The target is the Ig-like V-type domain of mouse CD28, a T-cell surface glycoprotein.

Target sequence: LLVVDSNEVSLSCRYSYNLLAKEFRASLYKGVNSDVEVCVGNGNFTYQPQFRSNAEFNCDGDFDNETVTFRLWNLHVNHTDIYFCKIEFMYPPPYLDNERSNGTIIHIKE

Starting binder: HHSSSLSEENRRHLESLLRQLKEPKDKLEAQQKQGGGQDDEEDEEFIKMLETLIKIVEEELSN

Computed backbone of the complex, before any changes:
């Protein structure tokens, strides 16, 4: 549970490091059905990842060791919900993914 | 009186979210009463999370 009295929050998710992966995709999902992808980051270990928001709020992110951190801002009370993160290892083959996280509630106070 | 700024649009979104949360919570609770679940601890933790979010949304709507 993350309680926010500003319009910004950071959410960190652990993942199993894959030493062979060169390209990865991190995603953040909103809602109990986990089907709304609100933030996506793509990158490789050589370059800084690029994150984009698919939502009304902004997002950014960073990778460190076995953790991805999503930074969200311009949040309002109607963004209060449960959020899930996921990491996918895109290259080289085979494609591998982690299970989505157990979920984190973000409560945006008015 | 916590807030007078909750817009009609925001209220409708929160009410929709509340409905979306209660349905799966009721289904999971019914499944637990039948005793068929093998991952009761994970289901129980998820039900508690849904209850927490439901309470948060209800508080926001009561403003």
């Amino acid at each position: 549970l993350l309680v926010v009295d500003s319009n910004e929050v950071s959410l960190s998710c652990r993942y199993s490091y894959n030493l062979l992966a060169k390209e990865f995709r991190a995603s953040l999902y909103k809602g109990v059905n986990s089907d709304v992808e609100v933030c996506v980051g793509n990158g490789n270990f050589t370059y800084q990842p690029q994150f984009r928001s698919n939502a009304e709020f902004n997002c950014d992110g960073d990778f460190d060791n076995e953790t991805v951190t999503f930074r969200l801002w311009n949040l309002h009370v109607n963004h209060t919900d449960i959020y899930f993160c996921k990491i996918e290892f895109m290259y080289p083959p085979p494609y591998l993914d982690n299970e989505r996280s157990n979920g984190t509630i973000i409560h945006i106070k008015e | 009186h916590h807030s007078s700024s909750l817009s009609e649009e925001n209220r409708r979104h929160l009410e929709s979210l509340l409905r979306q949360l209660k349905e799966p919570k009721d289904k999971l609770e019914a499944q637990q009463k039948q005793g068929g679940g093998q991952d009761d601890e994970e289901d129980e933790e998820f039900i508690k999370m849904l209850e927490t979010l439901i309470k948060i949304v209800e508080e926001e709507l009561s403003n």

All structures and effects described here are computed, with each design judged at its predicted interface, and none is measured.

We begin with S3→G/S5→E in the binder, and the predicted effect is neutral. Both positions lie in the loop before helix 1. S3 has no lasting contact, and S5 only grazes target E110. The mutant gives up that touch, along with the one from binder L6, at no apparent cost. The starting design remains our reference.

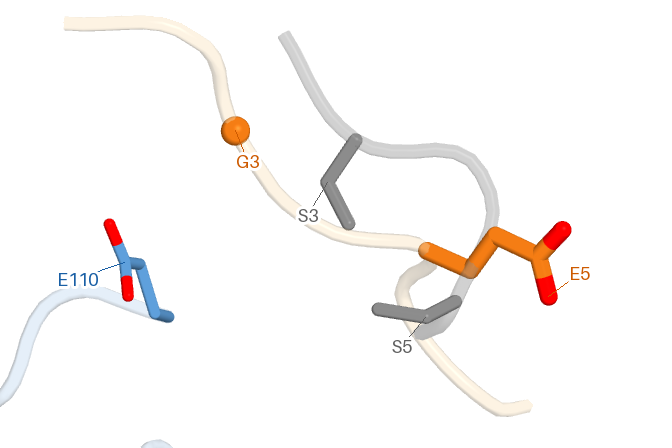
S3→G/S5→E near target E110, with old side chains in gray, new ones in orange and target residues in blue. Throughout, dashed lines are the polar contacts of just the one model drawn; a bond that most other predictions lack is treated as absent in the text.

With N10→D/L53→V, the modelled interaction gets weaker. On helix 1, aspartate loses the hydrogen bond that N10 makes to target N78 and brings a negative charge near target E110. On helix 2, valine still meets target I82 and I105 but no longer reaches D81. Either mutation could be responsible.

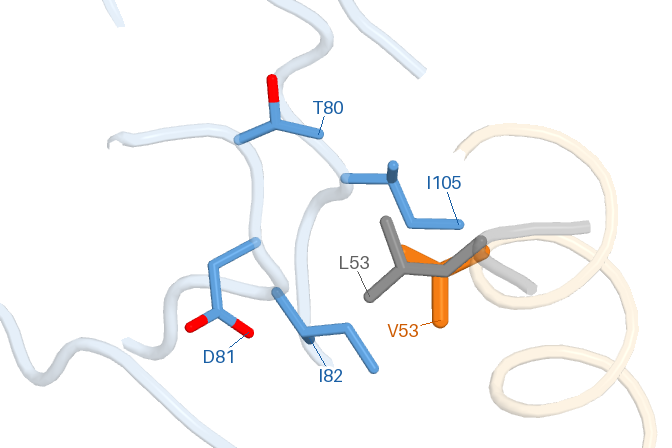
L53→V beside target T80, D81, I82 and I105.

S3→K/M49→W is predicted to diminish binding sharply, and the binder can no longer be placed reliably. In the reference, M49 on helix 2 lies against target I82, G103 and I105. Since position 3 makes no contact, the likelier explanation is that tryptophan is too bulky for this spot.

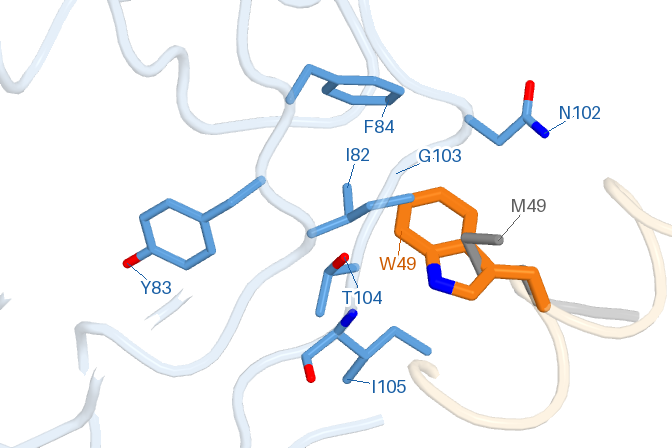
M49→W laid onto the earlier pose, near target I82, F84, G103 and I105.

Next comes N10→S/L17→A/L21→F/F46→T, which the calculation strongly disfavors, finding no convincing binding mode. All the replaced residues touch the target: N10 at V77 and N78, L17 at D81, L21 at V32, and F46 at V32 and F84. Shrinking L17 and F46 may strip away hydrophobic surface, but we cannot separate the effects.

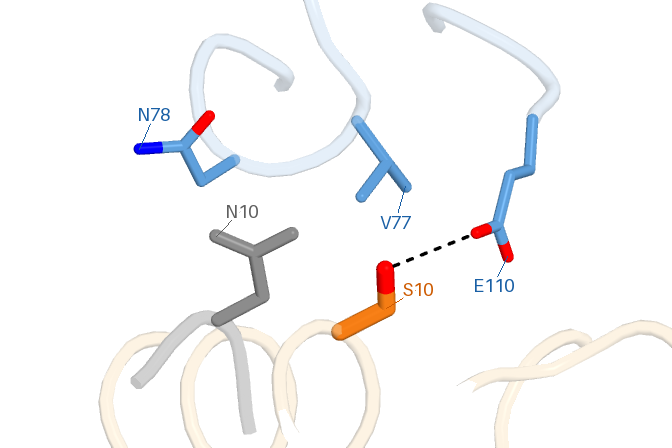
N10→S beside target V77, N78 and E110.

For H13→R/L17→Y/L50→K/E60→Y, the predicted effect is strongly negative, again without a reliable placement. Lysine puts a charge where L50 meets the target's hydrophobic V32, and tyrosine replaces the glutamate that hydrogen-bonds to target H107. The contacts of H13 with target N78 and L17 with target D81 are also at stake, so no single cause stands out.

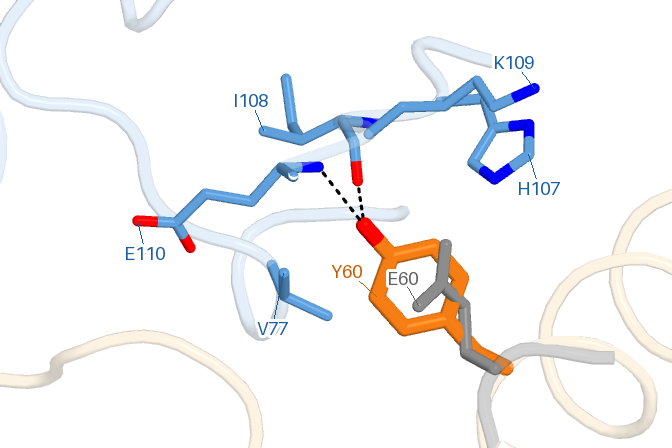
E60→Y near target V77, H107 and E110.

S3→H/M49→L leaves the modelled interaction about the same. Histidine stays clear of the target, while leucine keeps methionine's contacts with target I82 and I105 and loses G103. Binder N10 also lets go of target N78. A medium-sized hydrophobic side chain seems sufficient at position 49.

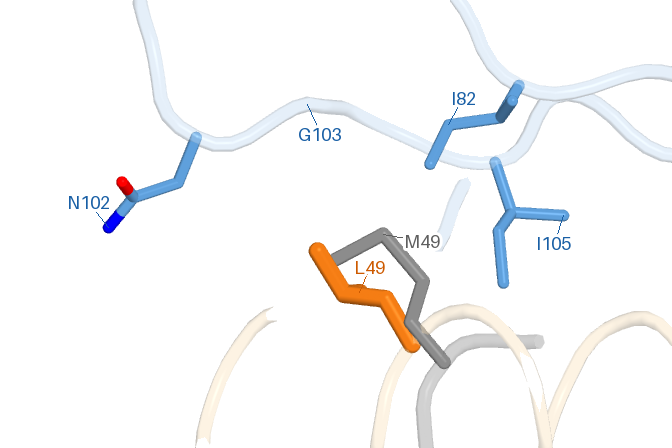
M49→L against target I82, G103 and I105.

H13→Y/L14→F is predicted to boost binding. Where histidine simply rests against target N78, tyrosine keeps that contact and adds hydrogen bonds to target K30 and the backbone of N78 and T80. Its longer reach and hydroxyl plausibly suit this polar site. Next door, leucine only brushes target V77 and N78, whereas phenylalanine settles against V77 and T80. Together they appear to outweigh the loss of binder N10's hydrogen bond, and this mutant becomes the reference.

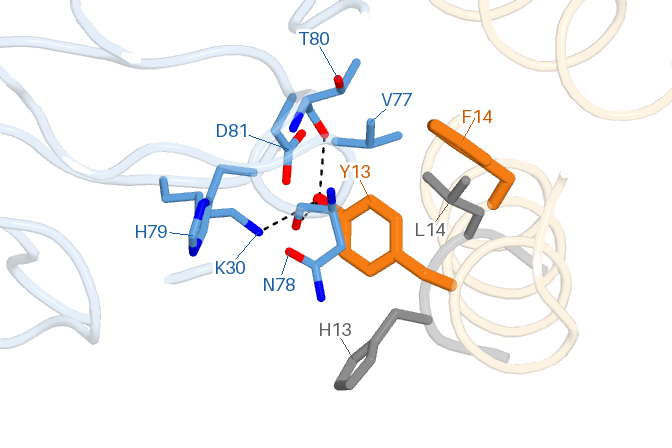
H13→Y/L14→F among target K30, V77, N78 and T80.

Adding E42→R/T52→E makes no real difference to the prediction. On helix 2, position 42 goes from no contact to a salt bridge with target E99, and glutamate at 52 touches target I105 as threonine does. An exposed salt bridge may be worth little, or the two mutations may offset each other.

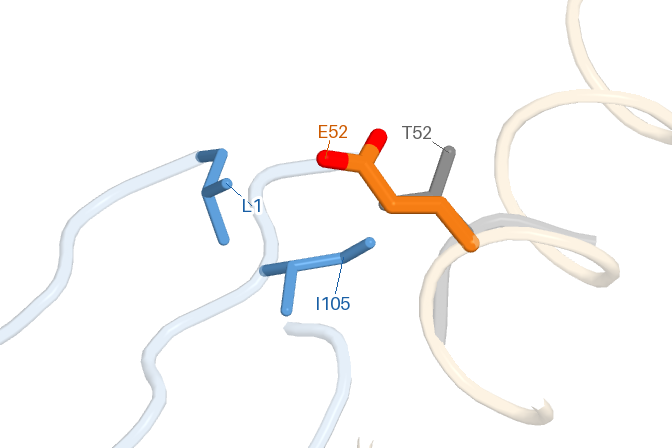
T52→E beside target L1 and I105.

Y13→R/I56→S is predicted to destabilize the complex severely. Arginine touches target N78 and T80 but makes none of tyrosine's hydrogen bonds, and serine leaves target H107 for L1. The binder shifts, so that its F14, F46 and M49 lose target V77, F84 and I82, respectively. New hydrogen bonds from binder N10 do not make up for this, suggesting that one or both replaced residues hold the helices in position.

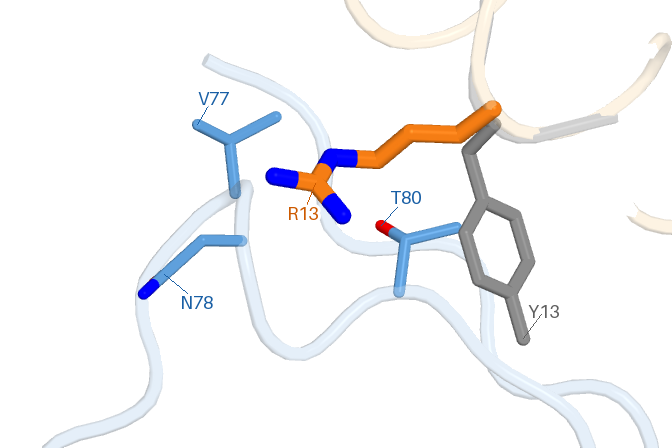
Y13→R near target V77, N78 and T80, with the old binder laid onto the new pose.

The calculation is indifferent to E9→V/E42→K/E45→P/F46→L. Valine drops a faint contact with target N78, lysine just reaches target N102, and proline removes the hydrogen bond from E45 to N102. Leucine at 46 loses target V32 but keeps F84, so an aromatic ring seems optional there.

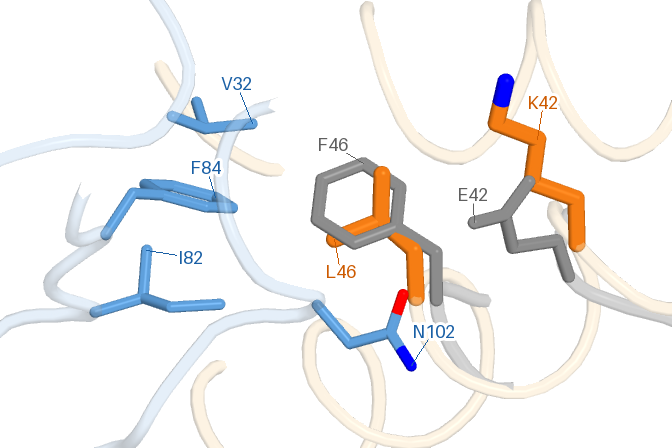
F46→L/E42→K near target V32, I82, F84 and N102.

With F14→L/E42→A/E45→R/L53→V, the predicted effect is negative. Leucine at 14 retains target V77 but not T80, arginine at 45 loses the hydrogen bond to target N102, and position 42 stays out of contact. Valine at 53 again falls short of target D81. Its presence in two weaker mutants hints that this position needs leucine's length.

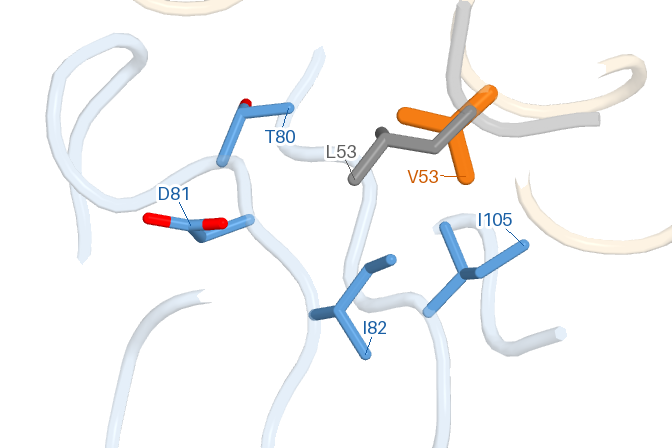
L53→V next to target T80, D81, I82 and I105.

L53→E/E60→R is disfavored by the calculation, and the binder adopts a different pose. Glutamate at 53 leaves target I105 for G31 and V32, hydrogen-bonding to the V32 backbone while sitting near the like-charged D81. Arginine at 60 bonds to target N33 in place of H107. An acid is probably a poor match for the site leucine occupies, between isoleucines and an aspartate.

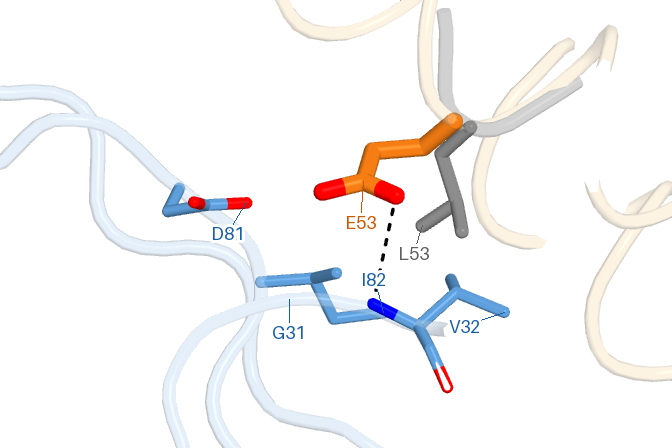
L53→E near target G31, V32, D81 and I82, with the old binder laid onto the new pose.

N10→D/F14→L/P24→A/D40→E has essentially no predicted effect. Aspartate at 10 touches target V77 despite the nearby E110, alanine preserves proline's contact with target V32, and position 40 makes no contact. Leucine at 14 again loses target T80, which binder L17 picks up. Since N10→D and F14→L are tolerated here, suspicion in their earlier mutants falls more heavily on L53→V.

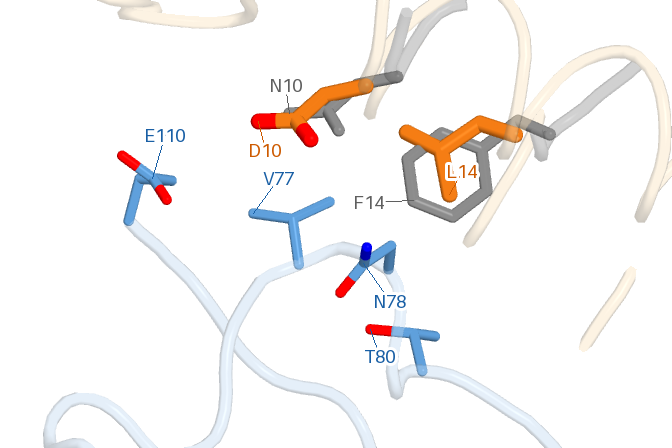
N10→D/F14→L beside target V77, N78, T80 and E110.

E42→K/E60→R also leaves predicted binding unchanged. Lysine forms a salt bridge with target E99, and arginine trades the hydrogen bond to target H107 for one to the backbone of K109. That tolerance points to L53→E as the likelier cause of the changed pose we saw with E60→R before.

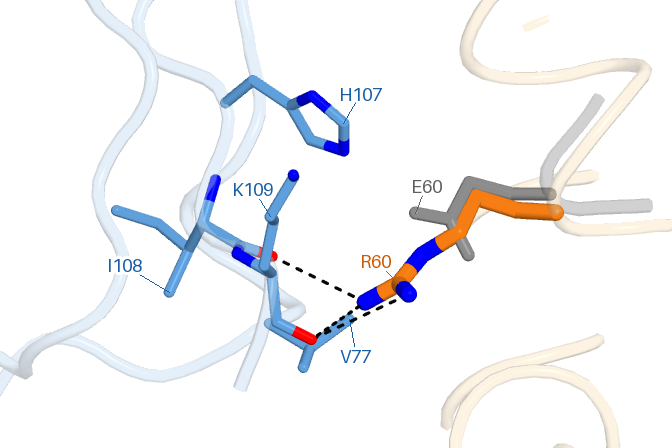
E60→R near target V77, H107, I108 and K109.

With E9→M/F14→V, the modelled interaction gets much weaker. Methionine skims target N78 just as glutamate does, but valine loses phenylalanine's hold on both target V77 and T80. Leucine can still reach V77, so valine is probably too short, and its β-branched shape also suits a helix less well.

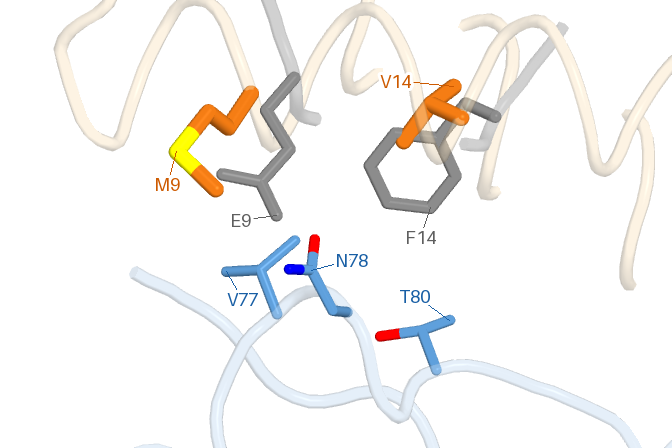
F14→V/E9→M near target V77, N78 and T80.

P24→M/E42→R/M49→L/N63→Q is predicted to stabilize the complex. Methionine at 24 keeps the contact with target V32, leucine at 49 covers target I82, G103 and I105, and the terminal glutamine touches nothing. The clearest change is R42, which forms the salt bridge to target E99, hydrogen-bonds to the R100 backbone, and both bonds to and leans on N102. This fuller network may explain the gain, although E42→R and M49→L each appeared in a neutral mutant, so the credit belongs to the combination. It becomes the new reference.

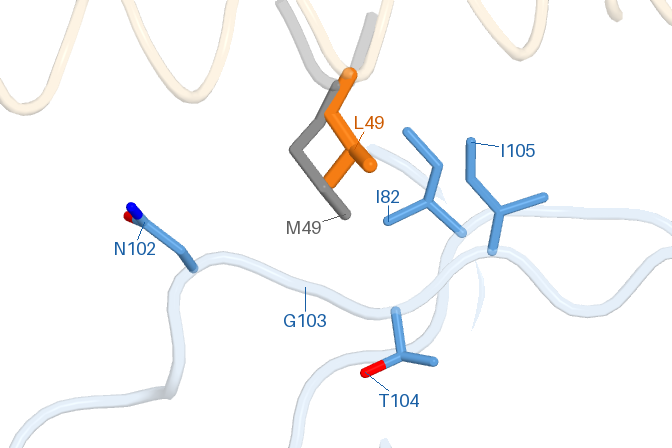
M49→L beside target I82, N102, G103 and I105.

Y13→A/I56→Q is heavily disfavored, and the prediction cannot settle on a bound arrangement. Alanine cannot supply tyrosine's hydrogen bonds to target K30, N78 and T80, while glutamine puts a polar group where isoleucine meets target H107. These positions again change together, so their separate contributions stay unknown.

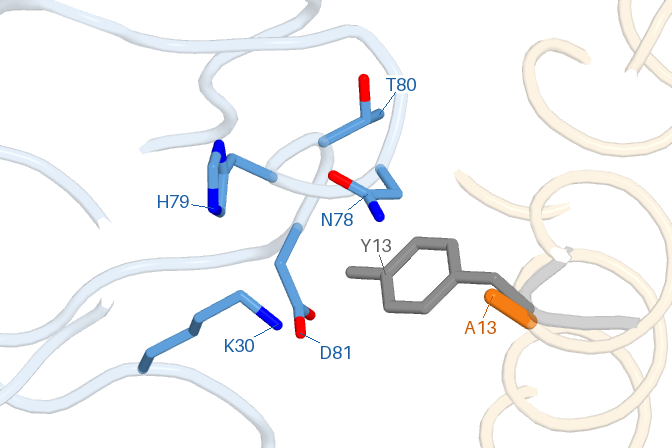
Y13→A laid onto the earlier pose, near target K30, N78, T80 and D81.

For N10→D/Q20→D/E29→Q/E45→N, the modelled interaction holds steady. Aspartate at 10 rests on target V77, position 20 stays at the fringe of target V32 and N33, and position 29 makes no contact. Asparagine at 45 gives up the hydrogen bond to target N102, which once more looks dispensable.

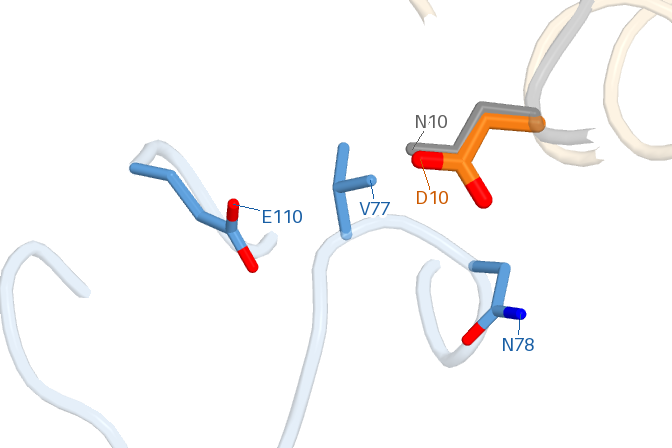
N10→D near target V77, N78 and E110.

L49→E/L50→F is predicted to diminish binding. Glutamate makes only glancing contact with target I82, G103 and I105, where leucine fits closely. Phenylalanine at 50 actually improves contact with target V32 and I82, so the loss probably comes from placing a charge on the hydrophobic patch at 49. The reference stands.

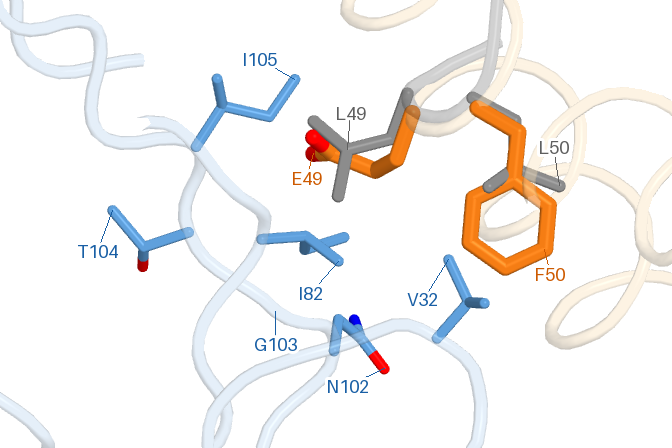
L49→E/L50→F among target V32, I82, G103 and I105.

The best design overall carries H13→Y/L14→F/P24→M/E42→R/M49→L/N63→Q. The calculation favors it far above the start and models its interface with confidence.

Final binder: HHSSSLSEENRRYFESLLRQLKEMKDKLEAQQKQGGGQDDERDEEFIKLLETLIKIVEEELSQ

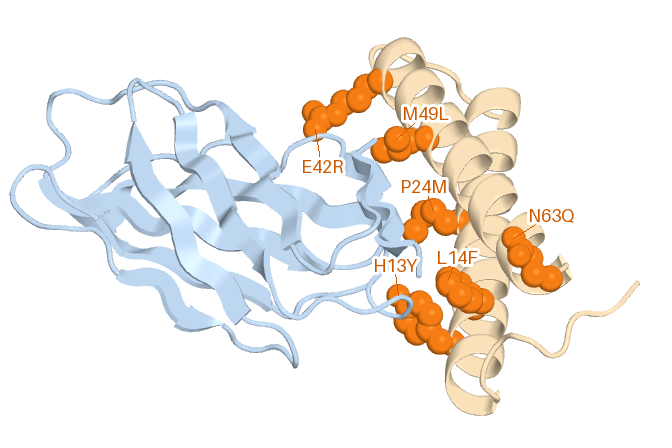
The final complex, with the target in pale blue, the binder in pale orange and side chains that differ from the start as orange spheres.

So what does this target want? On helix 1, the predictions favor tyrosine at binder position 13, hydrogen-bonding to target K30 and the backbone of N78 and T80. Beside it, position 14 needs a sizeable hydrophobic residue against target V77, with phenylalanine also reaching T80 and leucine tolerable.

On helix 2, they favor leucine or methionine at 49 and leucine at 53, covering target I82 and I105. Phenylalanine or leucine at 46 meets target F84, and isoleucine at 56 meets target H107. Arginine at 42 looks useful when it engages target R100 and N102 as well as E99. The binder's opening loop and positions 10, 45 and 60 are more forgiving.

The predictions argue against acids at 49 or 53, tryptophan at 49, valine at 14 or 53, and giving up Y13 and I56 together, though each of these was seen only alongside other mutations.